Editing a minibinder against a PemK-like protein

The target is a PemK-like protein from Bifidobacteriaceae.

Target sequence: MANNHDIPELMPVPEQLHVFDVYRMQVRFDDDPTKSRNHYVAAIVIQADDDGGVAVKLTSNPTWHRAGDVQLPEYEHAGLIHLTTARCAQLVRFLRSDLQGFTGRLSRNDAIRVANAVGEVKPEEQVWL

Starting binder sequence: MKKPVEIVSEFISENGDKLSEPLIELLDELKKDLESGDITEEDFQSYFKRLDKIKAKSSSSSKDIVKEVRSLLIKIYQIFLIIVFFND

A model of the two together, with the target as the first chain:
Amino acid sequence: MANNHDIPELMPVPEQLHVFDVYRMQVRFDDDPTKSRNHYVAAIVIQADDDGGVAVKLTSNPTWHRAGDVQLPEYEHAGLIHLTTARCAQLVRFLRSDLQGFTGRLSRNDAIRVANAVGEVKPEEQVWL
Amino acid sequence: MKKPVEIVSEFISENGDKLSEPLIELLDELKKDLESGDITEEDFQSYFKRLDKIKAKSSSSSKDIVKEVRSLLIKIYQIFLIIVFFND
């Protein structure tokens, strides 16, 4: 029936990965790489043969503004349930095997917001998690 | 925002003395593909794959410039996605 909506509905990872798909995966902390927690991420590059790609970290509770942060007003389109910020300077390289599930794909407007923010981030502002 | 060809050209101009021959070839081909207007998703995937191969063969001292080229390629690809795949 209908979901409780306290957490996003998590679907199986699709056979074909697409840019701007939103996945769940563990992401390392930028200040302590020995620690990780589950985050939603938005894919910005899919590698050939759908083996993996690059994503940006999503958060619903940013404690301060970082370069490349952009709010996603249409987060519900992507299957997310809280107002979401894309941290476009925080890049995650992933393999298909890292992906725990799929919530949906960013709306066209939110995808444009992410793509523009990624393009405006300077290389020295980027952090690979 | 600058046009993709201009972004690549400026990168080559600013970093030319740090670029290895395989990176120069990759960037020159990318620039030509962008100028032609015929660049495809498959071309970008090929460029990312070539960059991974170049990184695997590179010395530790040259890996910083490879990261900068990867960041450039990601940026150009995002502009391509906006123009080509999401522009109705």

All structures and binding effects here are computed estimates, which only experiments could confirm.

What does Gln78Met, in the binder's fourth helix, do to the starting design?

Prediction: The candidate is expected to be a stronger binder and becomes the running best. Gln78 hydrogen bonds to the backbone of target Ile44 and lies against target Ala115 and Val118. Methionine gives up the bond but touches all three residues, suggesting that this greasy patch prefers a nonpolar side chain to an amide.

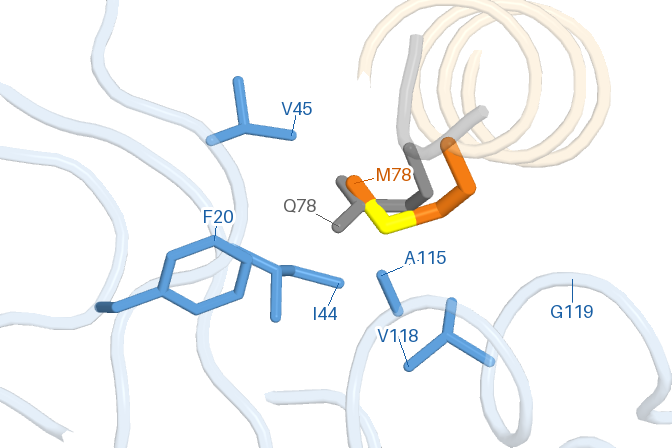
Gln78Met near target Ile44, Ala115 and Val118, with the old side chain in gray, the new one in orange and target residues in blue. These views use one predicted model apiece and draw its polar contacts as dashes; the text counts only contacts that most of the models share.

How does Arg70His, earlier in the same helix, compare with the running best?

Prediction: The predicted effect is positive, and the edit is kept. Arg70 rests against target Trp128 but brings its positive charge close to target Arg93. Histidine, usually neutral, keeps the tryptophan contact, so relief from repulsion is the likely benefit.

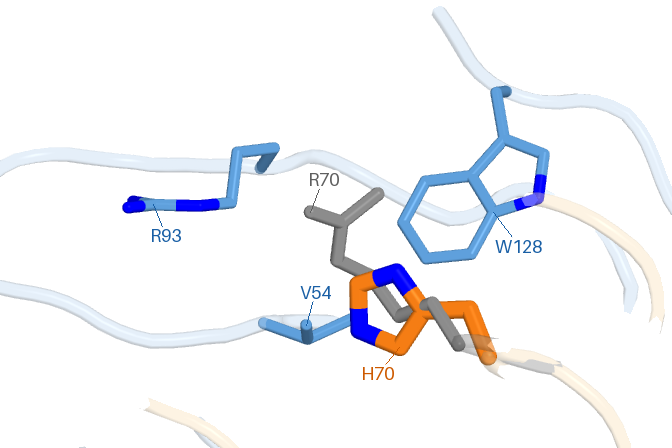
Arg70His with target Val54, Arg93 and Trp128.

What happens with Lys49Pro in the third helix and Ile74Glu in the fourth?

Prediction: A much weaker binder is expected, with no reliable placement on the target, and the edits are dropped. Binder Lys49 had touched target Ala48 and formed salt bridges with target Asp49 and Asp51, while binder Ile74 had leaned on target Trp128. Proline removes the charge pairing and can disrupt a helix; glutamate puts a charge at a hydrophobic contact. Either could be responsible.

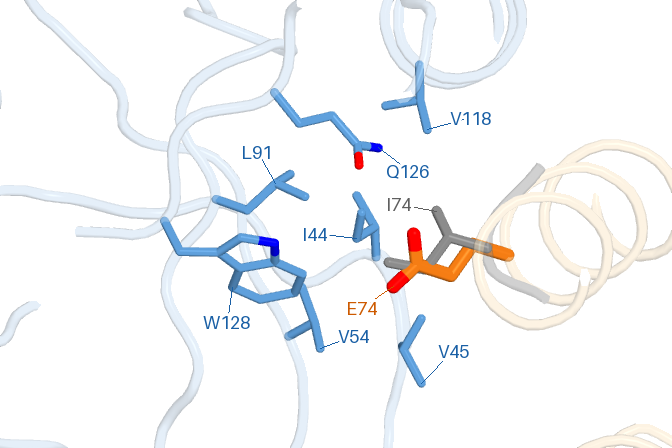
Ile74Glu among target Ile44, Val45, Val54 and Trp128.

How do Phe48Asn and Tyr77Val, in the third and fourth helices, fare together?

Prediction: The predicted effect is strongly negative, and neither is kept. Both binder rings had covered target Val45, with Tyr77 also reaching target Val19. The candidate has no dependable bound arrangement, perhaps because the smaller replacements cover this hydrophobic strand poorly, though their separate effects are unknown.

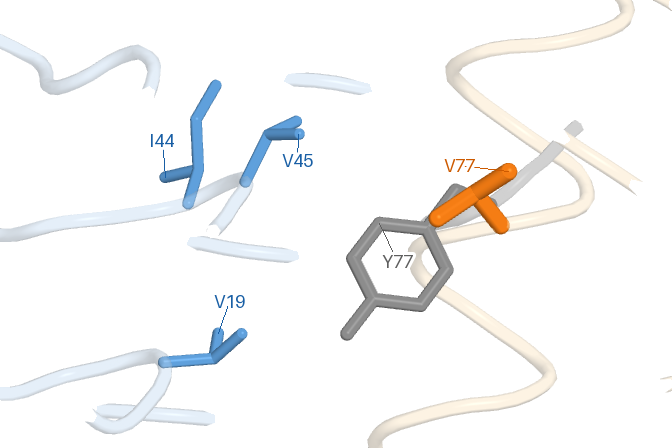
Tyr77Val with target Val19, Ile44 and Val45.

What follows from Phe85Leu and Phe86Lys, at the end of the fourth helix?

Prediction: This candidate is expected to be a much stronger binder and becomes the running best. Leu85 keeps the ring's contacts with target Phe20, Ala111 and Ile112, and its backbone hydrogen bond to target Arg108. Phe86 had only grazed that arginine, whereas Lys86 bonds to it through the binder backbone and lies along target Ile112. Binder Lys75 and Met78 also gain contacts with target Gly119. The helix may sit better as a whole, but neither edit can be credited alone.

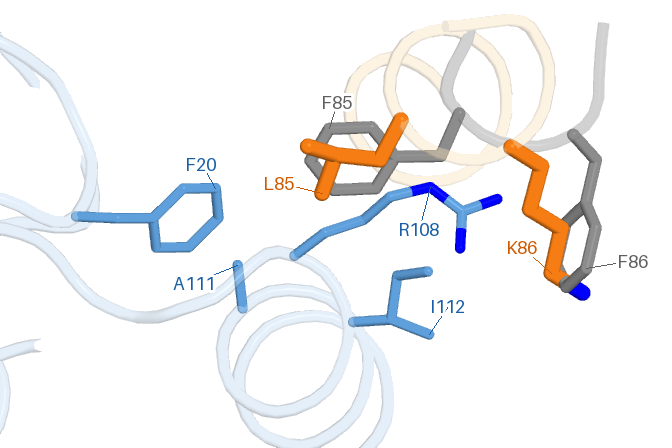
Phe85Leu and Phe86Lys with target Phe20, Arg108, Ala111 and Ile112.

What is the effect of Glu68Leu, Met78Leu and Ile82Ala, all along the fourth helix?

Prediction: The predicted effect is neutral, so the running best stands. Leu68 meets target Glu124, where the glutamate had no lasting contact. Leu78 stays in the hydrophobic patch, trading target Gly119 for Phe20, while Ala82 largely gives up isoleucine's contacts with target Ala115 and Asn116. Gains and losses may cancel, or each may matter little.

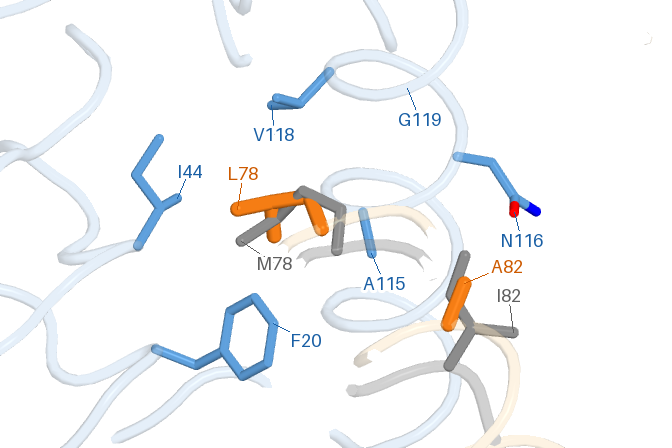
Met78Leu and Ile82Ala near target Phe20, Ile44, Ala115 and Asn116.

How does the combination of Lys75Gln, Ile82Ala and Lys86Gln in that helix perform?

Prediction: The predicted effect is positive, and all three enter the running best. Gln75 retains lysine's hydrogen bond to the backbone of target Gly119, and Gln86 retains the contacts with target Arg108 and Ile112. Ala82 only brushes target Ala115 and Asn116. Elsewhere, binder Met1 reaches target Glu120, binder Phe11 meets target Pro123, and binder Gln45 bonds to the backbone of target Ile46, while a few other contacts lapse. A small shift in seating may explain the gain, which belongs to the edits jointly.

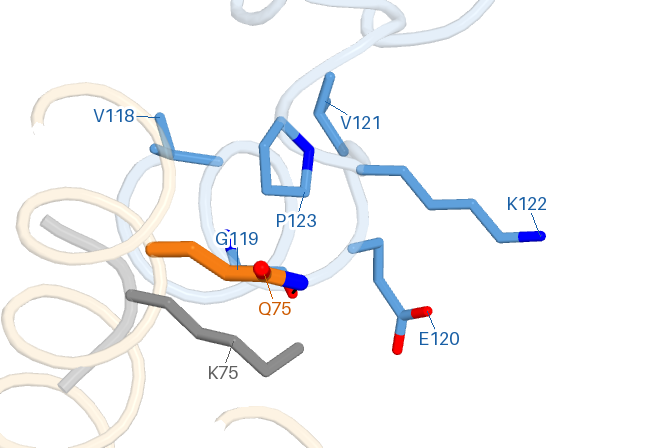
Lys75Gln beside target residues Val118 through Pro123.

What does Ser71Ala do where the fourth helix meets the target's tail?

Prediction: Expected binding is essentially unchanged, and serine stays. Alanine preserves the contacts with target Pro123 and Gln126 but loses the hydrogen bond to target Trp128, which therefore seems to contribute little.

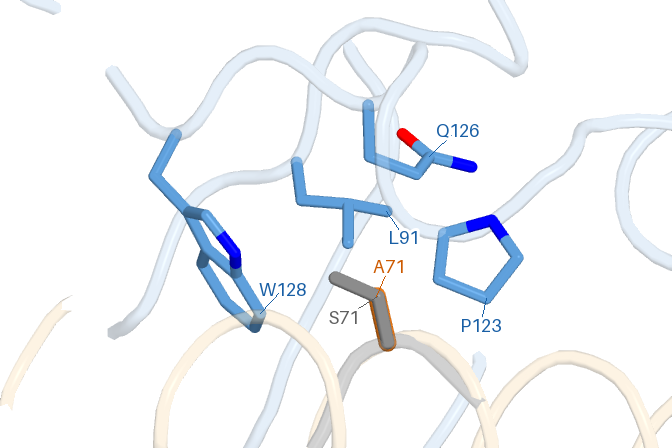
Ser71Ala with target Pro123, Gln126 and Trp128.

What about Leu72His with Ile79Leu, two turns apart on that helix?

Prediction: The candidate is expected to be a weaker binder and is set aside. Leu79 touches target Gly119 as isoleucine did, but His72 keeps little of leucine's contact with target Pro123. Binder Phe11 and Ser71 lose that proline too. A loosened hydrophobic cluster is a plausible cause, although the edit at 79 may contribute.

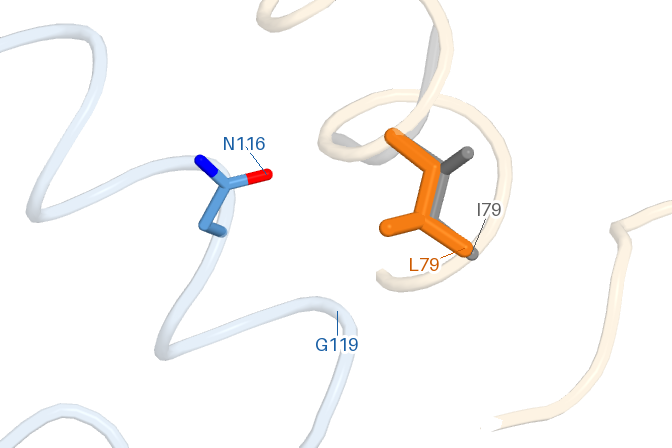
Ile79Leu with target Asn116 and Gly119.

How does the binder respond to Tyr77Phe?

Prediction: No appreciable change is predicted, and tyrosine remains. Either ring lies against target Val45, so the hydroxyl appears dispensable at this nonpolar contact.

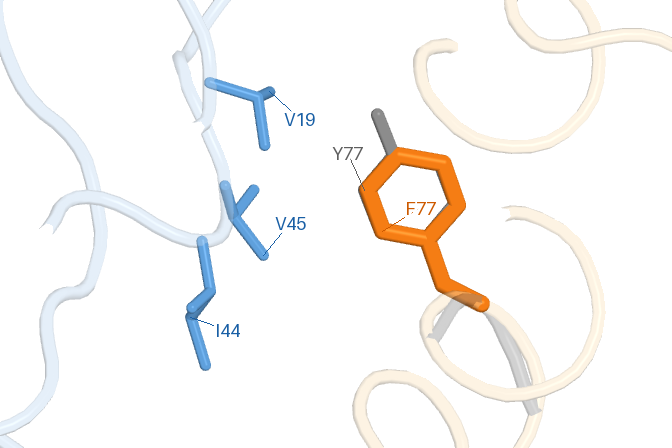
Tyr77Phe with target Val19, Ile44 and Val45.

What comes of Glu68His and Leu85Trp, toward opposite ends of the fourth helix?

Prediction: The predicted effect is neutral, and neither is adopted. His68 keeps the contact with target Glu124 without glutamate's like charge. Trp85 preserves leucine's contacts and adds packing against target Arg105 and Arg108, while binder Met78 reaches target Phe20. A large ring evidently can fit here, but the extra contacts bring no net gain.

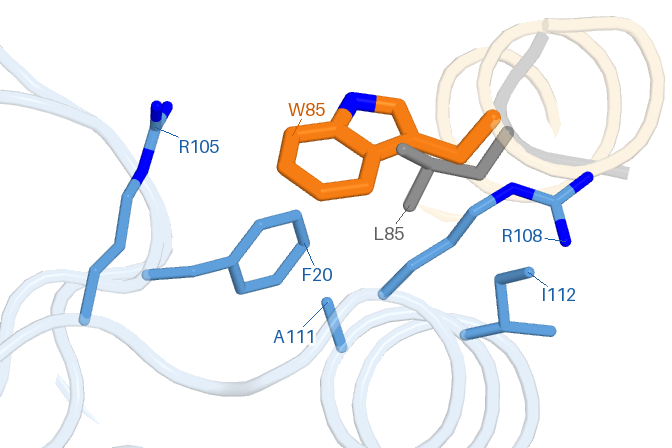
Leu85Trp with target Phe20, Arg105, Arg108, Ala111 and Ile112.

How does Lys55Arg in the third helix fare alongside Leu85Phe?

Prediction: A weaker binder is expected, so the running best is retained. Arg55, like the lysine, holds a positive charge near target Arg93. Phe85 makes the same contacts as leucine, and binder Met78 gains target Phe20. These contacts do not explain the decline, and size alone at 85 is an unconvincing reason, since the tryptophan candidate held level.

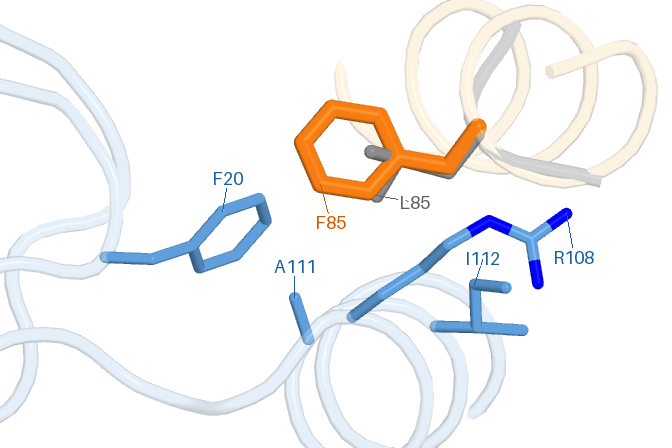
Leu85Phe with target Phe20, Arg108, Ala111 and Ile112.

What does reversing a binder charge with Glu68Lys do?

Prediction: Binding is expected to stay about level, and the edit is not kept. Glu68 sits against the similarly charged target Glu124, but lysine forms no salt bridge there and merely skims target Pro123. Binder Glu14 now approaches target Glu124, so one repulsion may simply replace another.

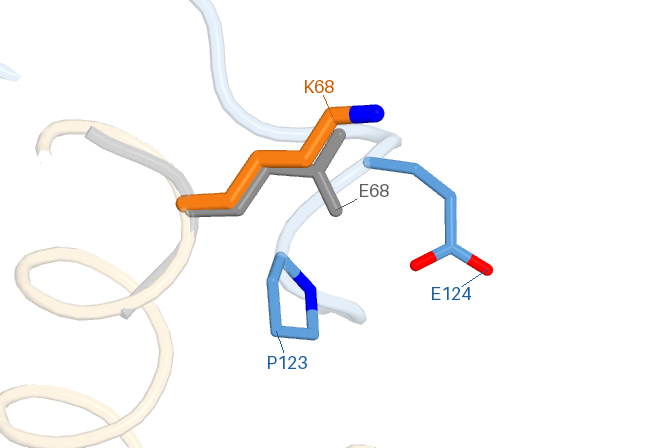
Glu68Lys with target Pro123 and Glu124.

What happens when Glu68Asp and Met78Ala shorten two binder side chains?

Prediction: The predicted effect is neutral, leaving the running best in place. Asp68 withdraws from target Glu124 and only grazes target Pro123. Ala78 loses target Ile44 but keeps Ala115 and Val118, and binder Ala82 settles against target Ala115. Unless the edits offset each other, nonpolar character seems to matter more than length at 78.

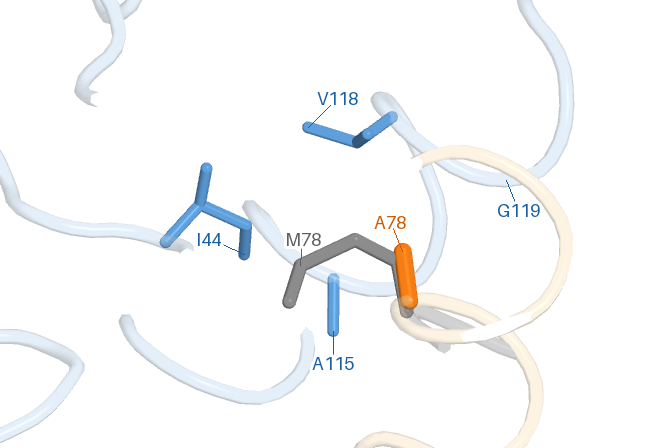
Met78Ala with target Ile44, Ala115, Val118 and Gly119.

How do Met1Arg, at the binder's amino terminus, and Met78Arg compare?

Prediction: The predicted effect is strongly negative, with no trustworthy bound structure, and both are discarded. Binder Met1 had touched target Glu120, and Met78 had nestled among target Ile44, Ala115 and Val118. Forcing a bulky, charged group into that hydrophobic patch is the likelier problem, though the edits are not tested separately.

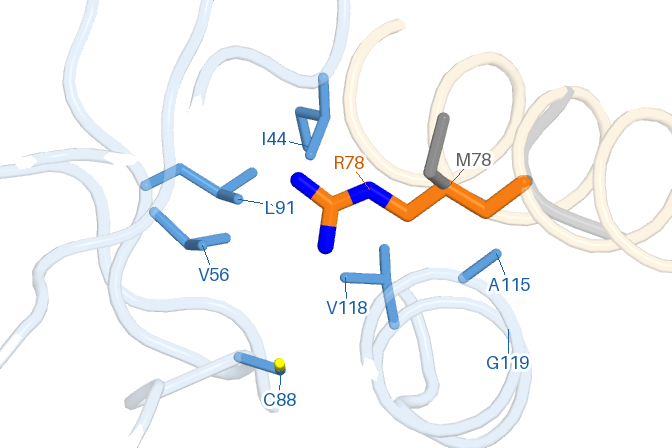
Met78Arg laid onto the earlier design's pose, among target Ile44, Leu91, Ala115 and Val118.

What results from Ser71Ala and Leu72Phe, together with Asp88Asn at the binder's far end?

Prediction: This candidate is expected to be a weaker binder and is not carried forward. Ala71 keeps only target Gln126, Phe72 has no persistent target contact, and binder Phe11 also leaves target Pro123. Binder Gln75 moves its hydrogen bond from target Gly119 to Val118. Residue 88 scarcely reaches target Arg108 in either form. Since Ser71Ala alone is neutral, suspicion falls on position 72, where histidine also accompanies a poorer grip on the proline.

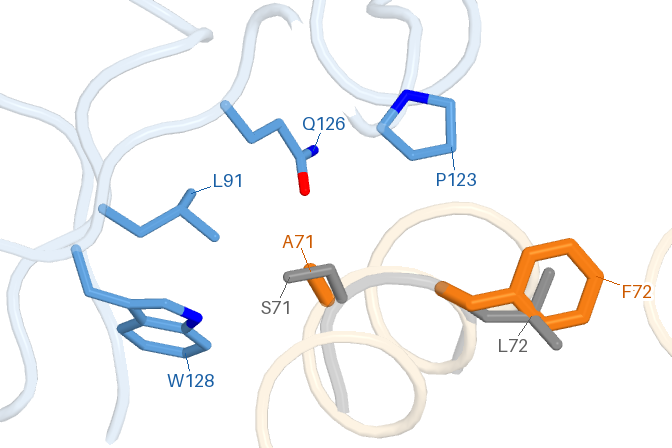
Ser71Ala and Leu72Phe with target Pro123, Gln126 and Trp128.

What does Gln45Leu change in the third helix?

Prediction: Expected binding hardly moves, and glutamine stays. Leucine cannot make glutamine's hydrogen bond to the backbone of target Ile46 and only brushes that residue, which suggests the bond is optional.

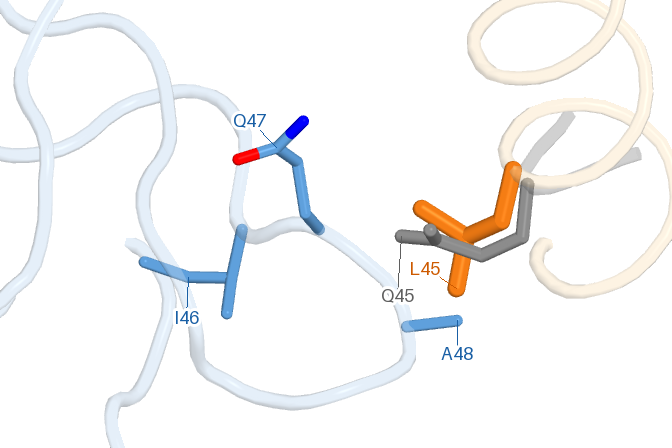
Gln45Leu with target Ile46, Gln47 and Ala48.

How does Gln86Glu behave near target Arg108?

Prediction: The predicted effect is neutral, and the edit is not taken up. Both side chains lie along target Ile112, and the hydrogen bond to target Arg108 comes from the binder backbone in each case. No salt bridge appears, which may be why the added charge makes no difference.

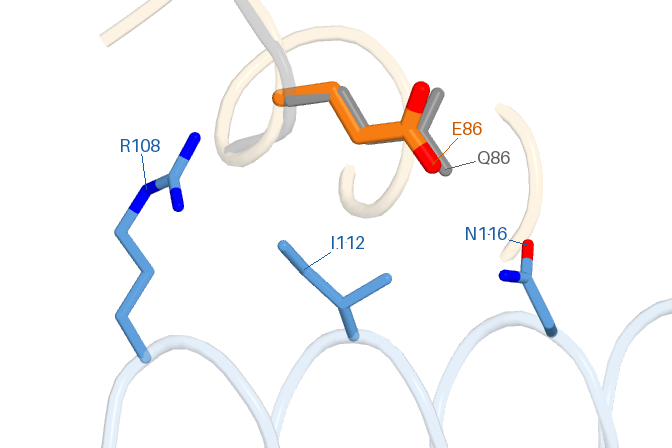
Gln86Glu with target Arg108, Ile112 and Asn116.

The overall best design carries Arg70His, Lys75Gln, Gln78Met, Ile82Ala, Phe85Leu and Phe86Gln. It is expected to be a much stronger binder than the start, and its interface is modelled with confidence.

Final binder sequence: MKKPVEIVSEFISENGDKLSEPLIELLDELKKDLESGDITEEDFQSYFKRLDKIKAKSSSSSKDIVKEVHSLLIQIYMIFLAIVLQND

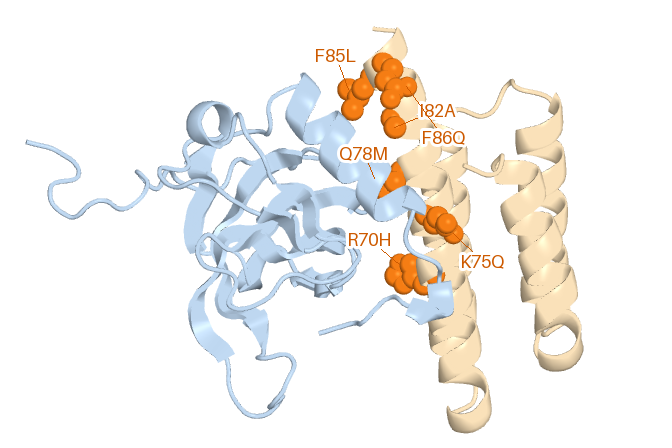
The whole final complex, with the target in pale blue, the binder in pale orange and side chains that differ from the start as orange spheres.

Against this target, the predictions favor a largely hydrophobic face on the binder's fourth helix. Position 78 suits a nonpolar side chain against target Ile44, Ala115 and Val118, with methionine the best supported. Leucine at binder 85 covers target Phe20, Ala111 and Ile112, and leucine at 72 covers target Pro123. Binder Ile74 by target Trp128, and the rings at binder 48 and 77 over target Val45, appear worth keeping, though that evidence comes from paired edits.

Around this core, the predictions favor histidine over arginine at binder 70, near target Arg93. They accept glutamine at binder 75, bonding to the backbone of target Gly119, alanine at 82, and glutamine or glutamate at 86. Binder positions 45, 68 and 71 tolerate the replacements tried. The changes to avoid, judging from the combinations tested, are a charge at binder 74 or 78, proline at 49, a ring at 72, and removal of both rings over target Val45.